A tryptophan, set on a helix with an aspartate and an arginine nearby, is the most distinctive residue of this site on the regulatory protein RecX. The rest of the site is also largely helical and mixes hydrophobic side chains with charged ones. The binder is a 70-residue miniprotein that meets it with two helices. All structures here are modelled, and every effect on binding is a prediction drawn from them, not a measurement.

The target sequence is: MKTRELFWQHVIQKRHDLLMALSKDKAASFEAAEREYLGLQKDLLKRARTEWERRHIKRLISQDILNEADYRARDWAEFSRALRRMRRLGYMDADAQLHAACLTVWASLRFRDKEPLAWAMMEDAERRLRRIRRGHFRREEGLETIAHVRARASRKGLSPPPAPEPPRRRAARAPLRLVPPAE

The starting binder is: MDDDDDLEAKLDEAFDAIDRIYNRFLMLIRLARETGNSVSKFRKAYEKAWKKLMKRIQKIIDEMDKRKKK

Modelled complex:
């Protein structure tokens, strides 16, 4: 079976099934589909023969690691671990960095009392998104996400902390990274 | 030759569109859960768009396979 056919018929369908299960809050169906899907990702990467196939499979893997972390993480440490895993595995290309920024904004709202620097990361992500040409779908989706987060925070009476001073470049914090510094 | 390149570009565009509706609906699910709102209308819109895109992808793949056999 060709990798493109496997990519189309199995991976996109299973990814859709996972999203539909998530939208209906059916955890048992989600777990079963997730196990099958993880097996497919591994098999697809082994079989990839072209740059197109490798690029698209890696993009799906990075999105799915991030989306799984966003959905399942109980705290910032679990979310951060997924980001470090992506970097370690080499899945953090430019598109993945933008996706990670969007999900980091949502994670910061969910875990805010544990990660006071998450607002600074959101501001870094916004600056990066605004450098992309207007009309690029990642730019528009990311800025819309940030607008939703800001509006939600305002309705809840939450204010972002004051912007911290930029850290020294050799300091423990990297101001332009979308993930926490590795530990 | 150029026709094959056009089909590859159309396929890439369709995969990007699948990616866009997936990520947008995931964002809407997350937002709805945070606000206690229903996702039902967004799910229906996503399903309609997904079905349309999957039909388009299948037509492109079928045309690519047809050209290989000529």
């Amino acid at each position: 079976m060709k990798t493109r056919e496997l990519f189309w018929q199995h991976v996109i369908q299973k990814r859709h099934d996972l999203l539909m299960a998530l939208s209906k809050d059916k955890a048992a169906s989600f777990e079963a589909a997730e196990r099958e899907y993880l097996g497919l990702q591994k098999d697809l990467l082994k079989r990839a023969r072209t740059e197109w196939e490798r690029r698209h499979i890696k993009r799906l893997i990075s999105q799915d690691i991030l989306n799984e972390a966003d959905y399942r993480a109980r705290d910032w440490a679990e979310f951060s671990r997924a980001l470090r895993r992506m970097r370690r595995l080499g899945y953090m290309d430019a598109d993945a960095q933008l996706h990670a920024a969007c999900l980091t904004v949502w994670a910061s709202l969910r875990f805010r009392d544990k990660e006071p620097l998450a607002w600074a990361m959101m501001e870094d992500a916004e600056r990066r998104l605004r450098r992309i040409r207007r009309g690029h779908f990642r730019r528009e989706e990311g800025l819309e996400t940030i607008a939703h987060v800001r509006a939600r925070a305002s309705r809840k009476g939450l204010s972002p902390p004051p912007a911290p001073e930029p850290p020294r470049r050799r300091a423990a914090r990297a101001p332009l990274r979308l993930v926490p510094p590795a530990e | 030759m150029d026709d094959d390149d056009d089909l590859e570009a159309k396929l890439d565009e369709a995969f990007d569109a699948i990616d866009r509706i997936y990520n947008r609906f995931l964002m809407l699910i997350r937002l709805a859960r945070e606000t206690g709102n229903s996702v039902s209308k967004f799910r229906k819109a996503y399903e309609k768009a997904w079905k349309k895109l999957m039909k388009r992808i299948q037509k492109i793949i079928d045309e690519m396979d047809k050209r290989k056999k000529k």

Each round alters the reference, meaning the best design so far, and is compared with it.

The first round makes Trp50→Phe on the binder's second helix, and predicted affinity is about the same. The tryptophan lies against target Gln13 and His16; phenylalanine keeps both and adds Ile12. A smaller aromatic ring seems adequate, but the starting design remains the reference.

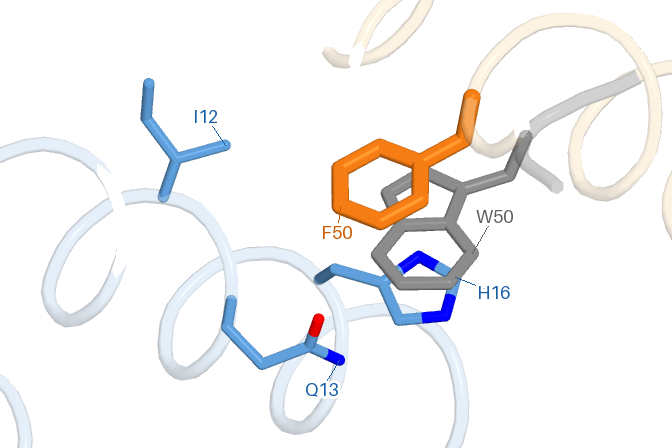
Trp50→Phe beside target Ile12, Gln13 and His16, with the old side chain gray, the new one orange and target residues blue. Each close-up shows one of several predicted models, with close polar atoms joined by dashes; the text counts only contacts that most of the models share.

Glu8→Thr with Glu34→Ser, both on the first helix, leaves predicted binding essentially unchanged. The glutamates form salt bridges with target Arg4 and Arg152, respectively, whereas threonine only grazes target Trp52 and serine finds no lasting partner. These bridges appear dispensable in this design, and the reference stands.

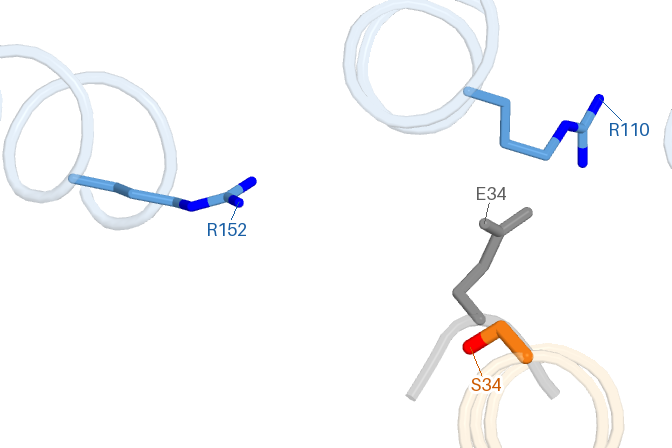
Glu34→Ser near target Arg110 and Arg152.

Leu31→Lys and Glu34→Ala together are expected neither to help nor to hurt. Position 31 keeps target His148 but trades Trp106 for Arg152, a like charge, while alanine gives up the bridge to that arginine. New packing elsewhere, including binder Met27 against target Cys102, may compensate. Neither substitution is kept.

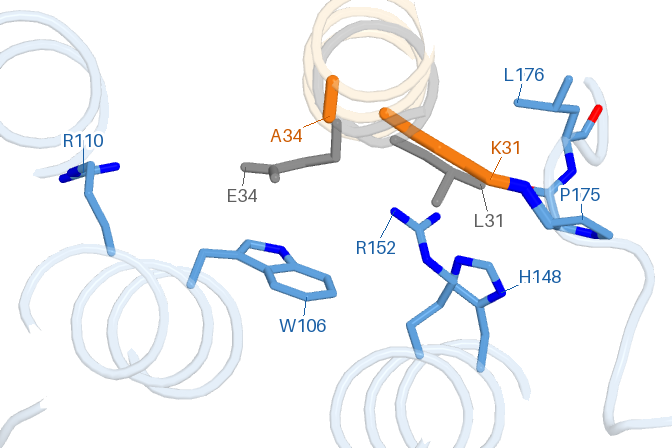
Leu31→Lys and Glu34→Ala with target Trp106, His148 and Arg152.

Asp12→Gln, on the first helix, brings no appreciable predicted change and is set aside. Both side chains rest on target Trp52 and hydrogen-bond to it, so that contact apparently needs no negative charge.

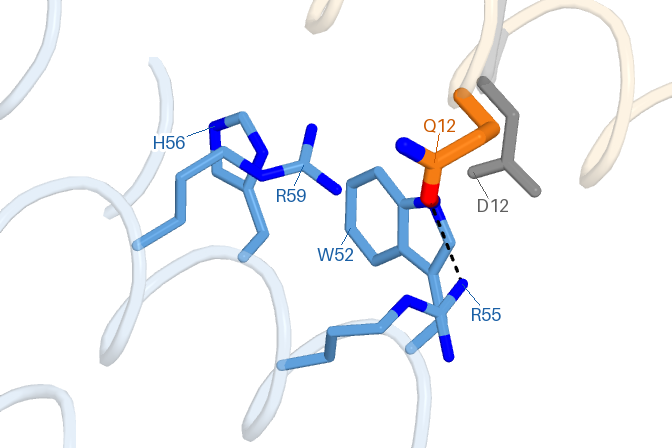
Asp12→Gln beside target Trp52, Arg55, His56 and Arg59.

With Leu26→Ala and Glu34→Asp, predicted affinity stays level. Alanine, on the first helix, scarcely reaches target Leu19 and Asn67, which leucine covers, while aspartate preserves the bridge to target Arg152. The leucine's packing may therefore be worth little. The reference is unchanged.

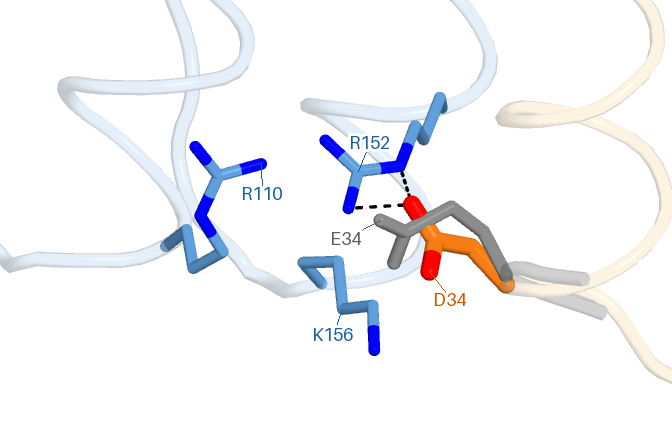
Glu34→Asp near target Arg110, Arg152 and Lys156.

Asp19→Phe, in the middle of the first helix, gives a large predicted gain. Aspartate forms salt bridges with target Arg15, Arg59 and Arg138 and a hydrogen bond with Gln63. Phenylalanine surrenders these and lies against target Arg15, Arg59 and Leu60. A plausible reading is that burying a carboxylate costs more in lost hydration than its bridges repay, whereas a ring suits the leucine and the long arginine side chains. This design becomes the reference.

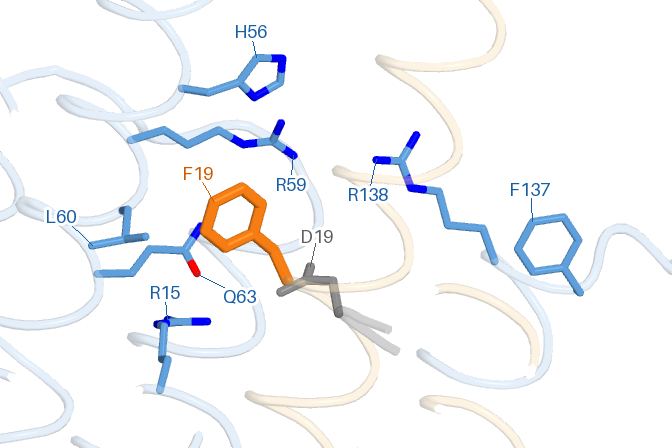
Asp19→Phe among target Arg15, Arg59, Leu60, Gln63 and Arg138.

The next round pairs Arg24→Val with Met27→Glu, and predicted binding is far weaker. On the first helix, Arg24 lies against target Glu141 and bridges to Glu144, while Met27 rests on target Cys102 and Trp106. Valine instead meets target Leu176, glutamate only brushes Arg152, and the binder shifts. Either the lost charge pair or a carboxylate facing a nonpolar patch could be responsible. Both substitutions are discarded.

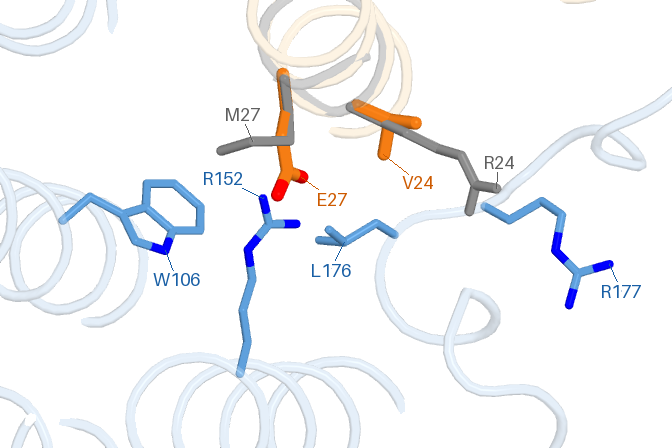
Arg24→Val and Met27→Glu, with the old binder laid onto the new pose, near target Trp106, Arg152 and Leu176.

Ile18→Val makes little difference to predicted affinity and is not retained. Either branched side chain reaches target Ile12 from the first helix, suggesting that the extra carbon is unnecessary.

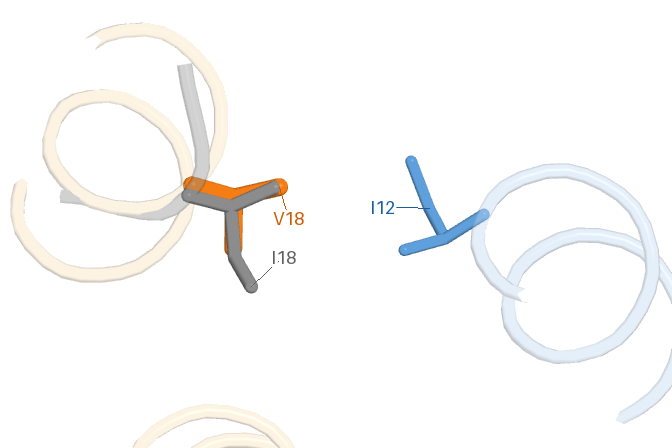
Ile18→Val beside target Ile12.

Met27→Pro is expected to hurt greatly. Packing against target Cys102 and Trp106 disappears, leaving a glancing contact with Leu178 in a displaced pose. Proline lacks a backbone amide hydrogen and probably disturbs the helix as well as vacating the patch. The reference keeps its methionine.

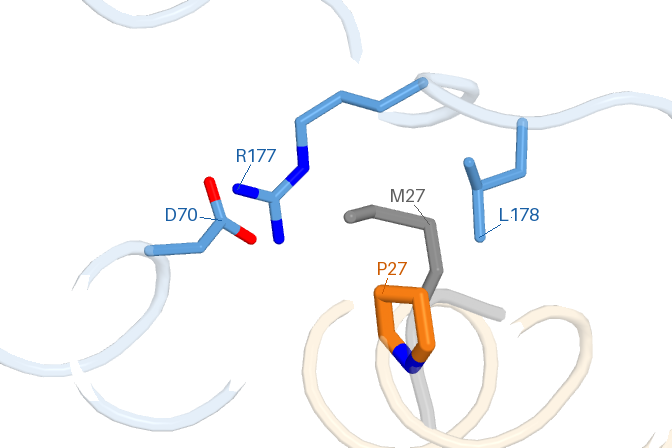
Met27→Pro, with the old binder overlaid on the new pose, near target Asp70, Arg177 and Leu178.

Combining Tyr22→Gln on the first helix with Asp65→Glu on the second produces a predicted loss. Glutamine retains the tyrosine's contacts with target Arg15 and Leu19 and adds hydrogen bonds to Arg15 and the Ile12 backbone. Position 65 exchanges proximity to target Glu5, a like charge, for a hydrogen bond to the Met1 backbone. These local changes do not explain the loss, but the binder also moves, and its Leu11 and Phe15 leave target Trp52. The pair is dropped.

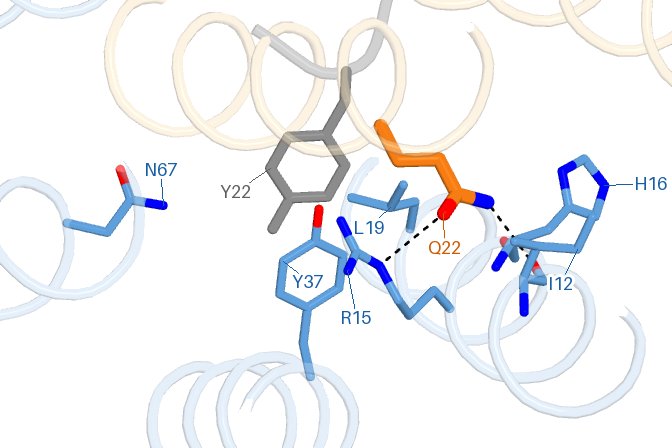
Tyr22→Gln with target Ile12, Arg15, His16 and Leu19.

After Glu34→Arg, predicted affinity is much lower. In the current reference the glutamate touches target Trp106 and bridges to Arg152 and Lys156. Arginine ends up against target Tyr71 in an altered pose, and binder Arg30 loses target Trp106. Since earlier variants tolerate serine, alanine and aspartate here, the long, positive side chain is a likelier cause than the missing bridges. Glu34 stays.

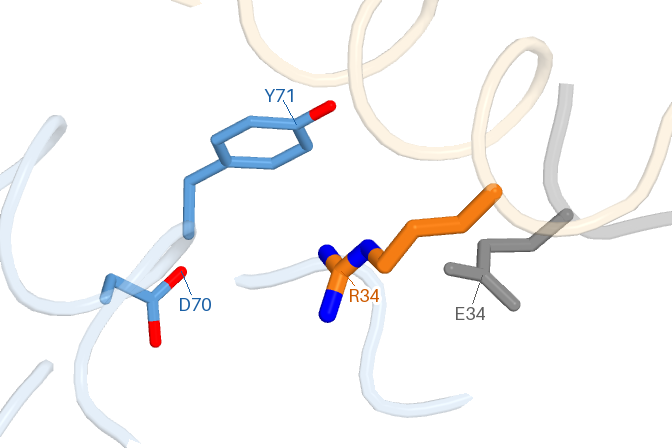
Glu34→Arg, with the old binder superimposed on the new pose, near target Asp70 and Tyr71.

Asn23→Glu, on the first helix, weakens predicted binding and is not adopted. Asparagine hydrogen-bonds to target Gln63, Asn67 and His99; glutamate loses the bond to Asn67. An amide both donates and accepts hydrogen bonds, which may suit this polar cluster better than a longer, charged group that only accepts.

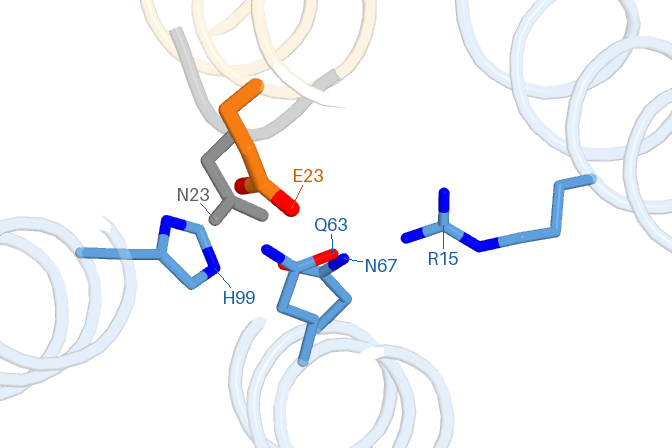
Asn23→Glu among target Arg15, Gln63, Asn67 and His99.

A predicted loss follows Glu47→Ala on the second helix. Glutamate leans on target Met20, presumably through its methylene groups, and alanine hardly reaches it. Binder Phe19 also loses contact with target Arg15. Side-chain length seems useful here, and the glutamate remains.

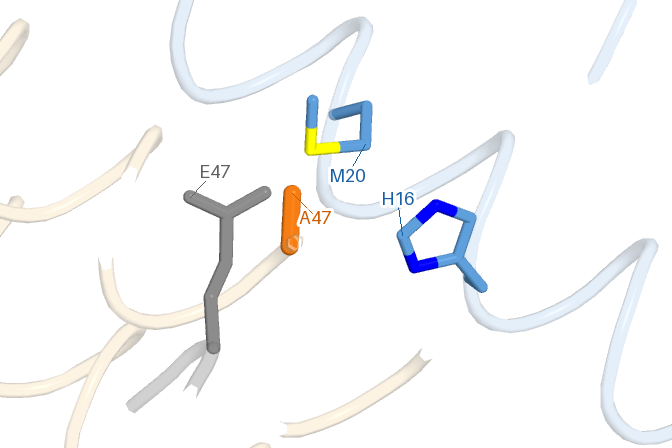
Glu47→Ala beside target His16 and Met20.

Leu26→Arg with Ile29→Met, both on the first helix, leaves predicted affinity about where it is. Both new side chains keep the old contacts and extend to target Leu22, and arginine hydrogen-bonds to the target's Asn67 backbone. Losses elsewhere may offset this, as binder Phe19 leaves target Arg15 and binder Glu34 no longer bridges to target Arg152. The reference holds.

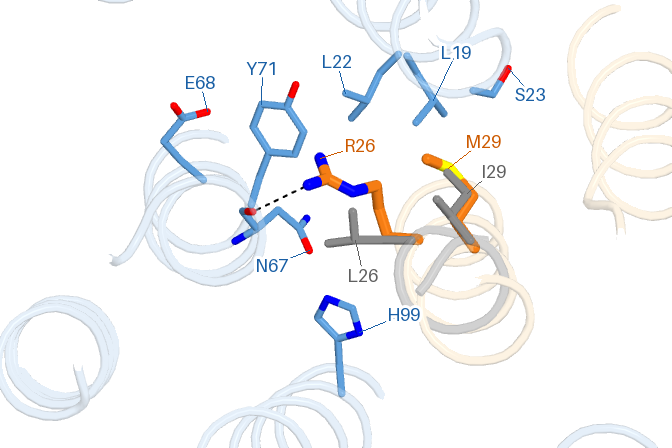
Leu26→Arg and Ile29→Met with target Leu19, Leu22, Ser23 and Asn67.

Tyr22→Gln with Leu26→Tyr is expected to help. Where leucine meets only target Leu19 and Asn67, tyrosine also reaches Leu22, Asp70 and Leu103, and hydrogen-bonds to Asp70 and the Asn67 backbone. Glutamine again bonds to target Arg15 and the Ile12 backbone. A broad ring with a polar tip plausibly suits this mixed surface, but neither substitution is tested alone, so the gain belongs to the pair. Both join Phe19 in the new reference.

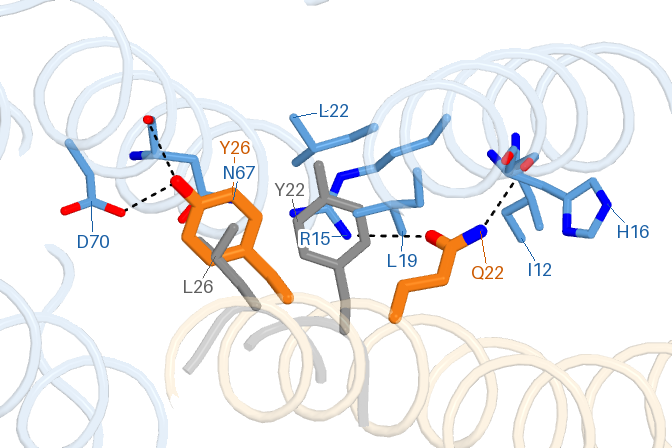
Tyr22→Gln and Leu26→Tyr among target Ile12, Arg15, Leu19, Leu22, Asn67 and Asp70.

With Ile18→Lys and Asn23→Thr, predicted binding is weaker. Lysine still touches target Ile12, though it brings a charge to a hydrophobic contact. Threonine keeps the hydrogen bond to target Gln63 and touches His99, but lacks the bond that asparagine now makes to target Arg15. Binder Phe19 also parts from target Trp8 and Ile12. Either substitution could account for the loss, and neither is kept.

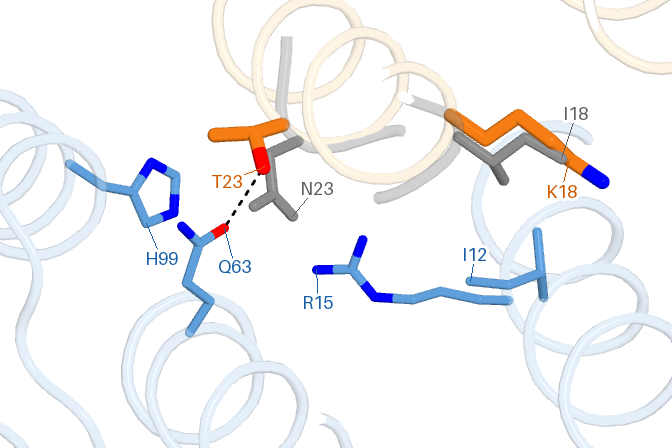
Ile18→Lys and Asn23→Thr near target Ile12, Arg15, Gln63 and His99.

Asp12→Gln, tried on the updated reference, is predicted to be about neutral. Glutamine stays against target Trp52 but forfeits the aspartate's salt bridge to target Arg4, which thus seems to contribute little. Aspartate is retained.

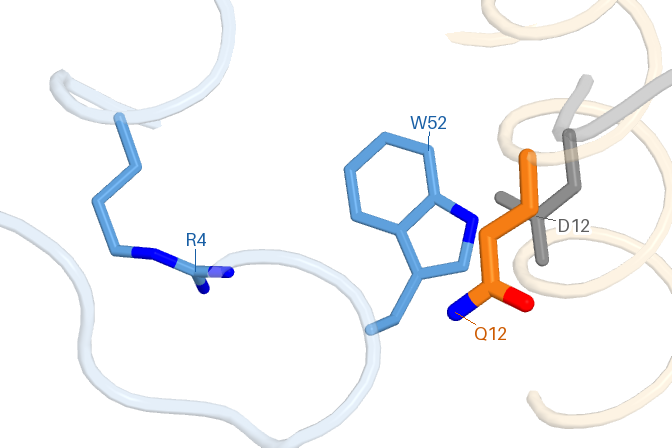
Asp12→Gln beside target Arg4 and Trp52.

Arg30→Met, on the first helix, causes a large predicted loss and is rejected. Arginine lies against target Trp106 and forms a salt bridge with Asp70, despite the like charge of target Arg110 nearby. Methionine merely skims target Leu22 and Asp70, and the binder repositions. The flat, charged guanidinium group probably anchors the helix by engaging acid and aromatic ring together.

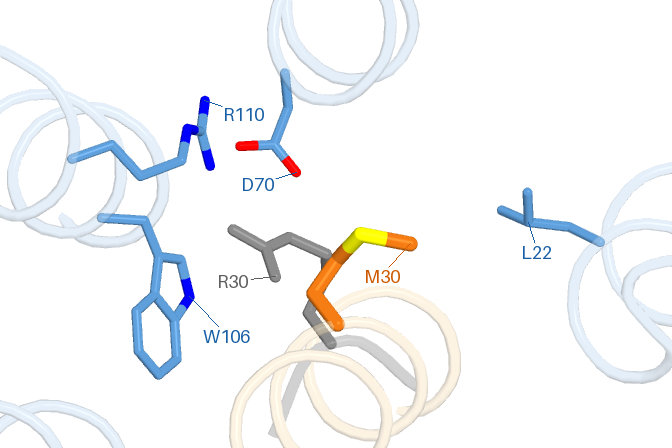
Arg30→Met with target Leu22, Asp70, Trp106 and Arg110.

The best design overall carries Asp19→Phe, Tyr22→Gln and Leu26→Tyr. Its predicted binding is far stronger than that of the starting binder, and its interface is modelled with confidence.

Its sequence is: MDDDDDLEAKLDEAFDAIFRIQNRFYMLIRLARETGNSVSKFRKAYEKAWKKLMKRIQKIIDEMDKRKKK

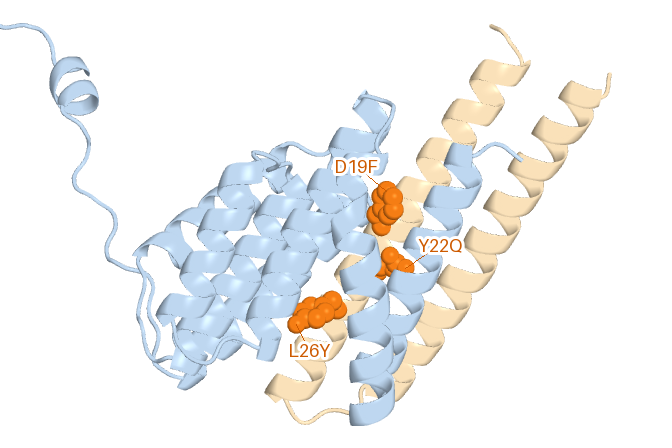
The final complex, with the target pale blue, the binder pale orange and the side chains that differ from the start as orange spheres.

Against this target, the predictions favor an interface carried by the middle and later turns of the binder's first helix. Position 19 does better with a hydrophobic ring than with an acid; in the final model it contacts target Trp8, Ile12, His56 and Leu60. Glutamine at 22 and tyrosine at 26 are favored together, combining packing with hydrogen bonds. The models also prefer a neutral amide at 23 facing target Gln63, methionine at 27 near target Cys102, and arginine at 30 against target Asp70 and Trp106. Arginine at 24 may contribute, although it is never changed alone. On the second helix, either aromatic tested serves at 50, and position 47 appears to need enough length to reach target Met20.

Binder positions 8, 12, 29 and 31 accept the substitutions tried, as does 34 when it is acidic or small and neutral. The predictions disfavor arginine at 34, proline at 27, glutamate at 23, methionine at 30 and alanine at 47, along with the pairs Val24 and Glu27, Lys18 and Thr23, and Gln22 and Glu65. Salt bridges alone are a poor guide to predicted affinity here: several can be removed at little cost, and those at position 19 are better exchanged for nonpolar packing.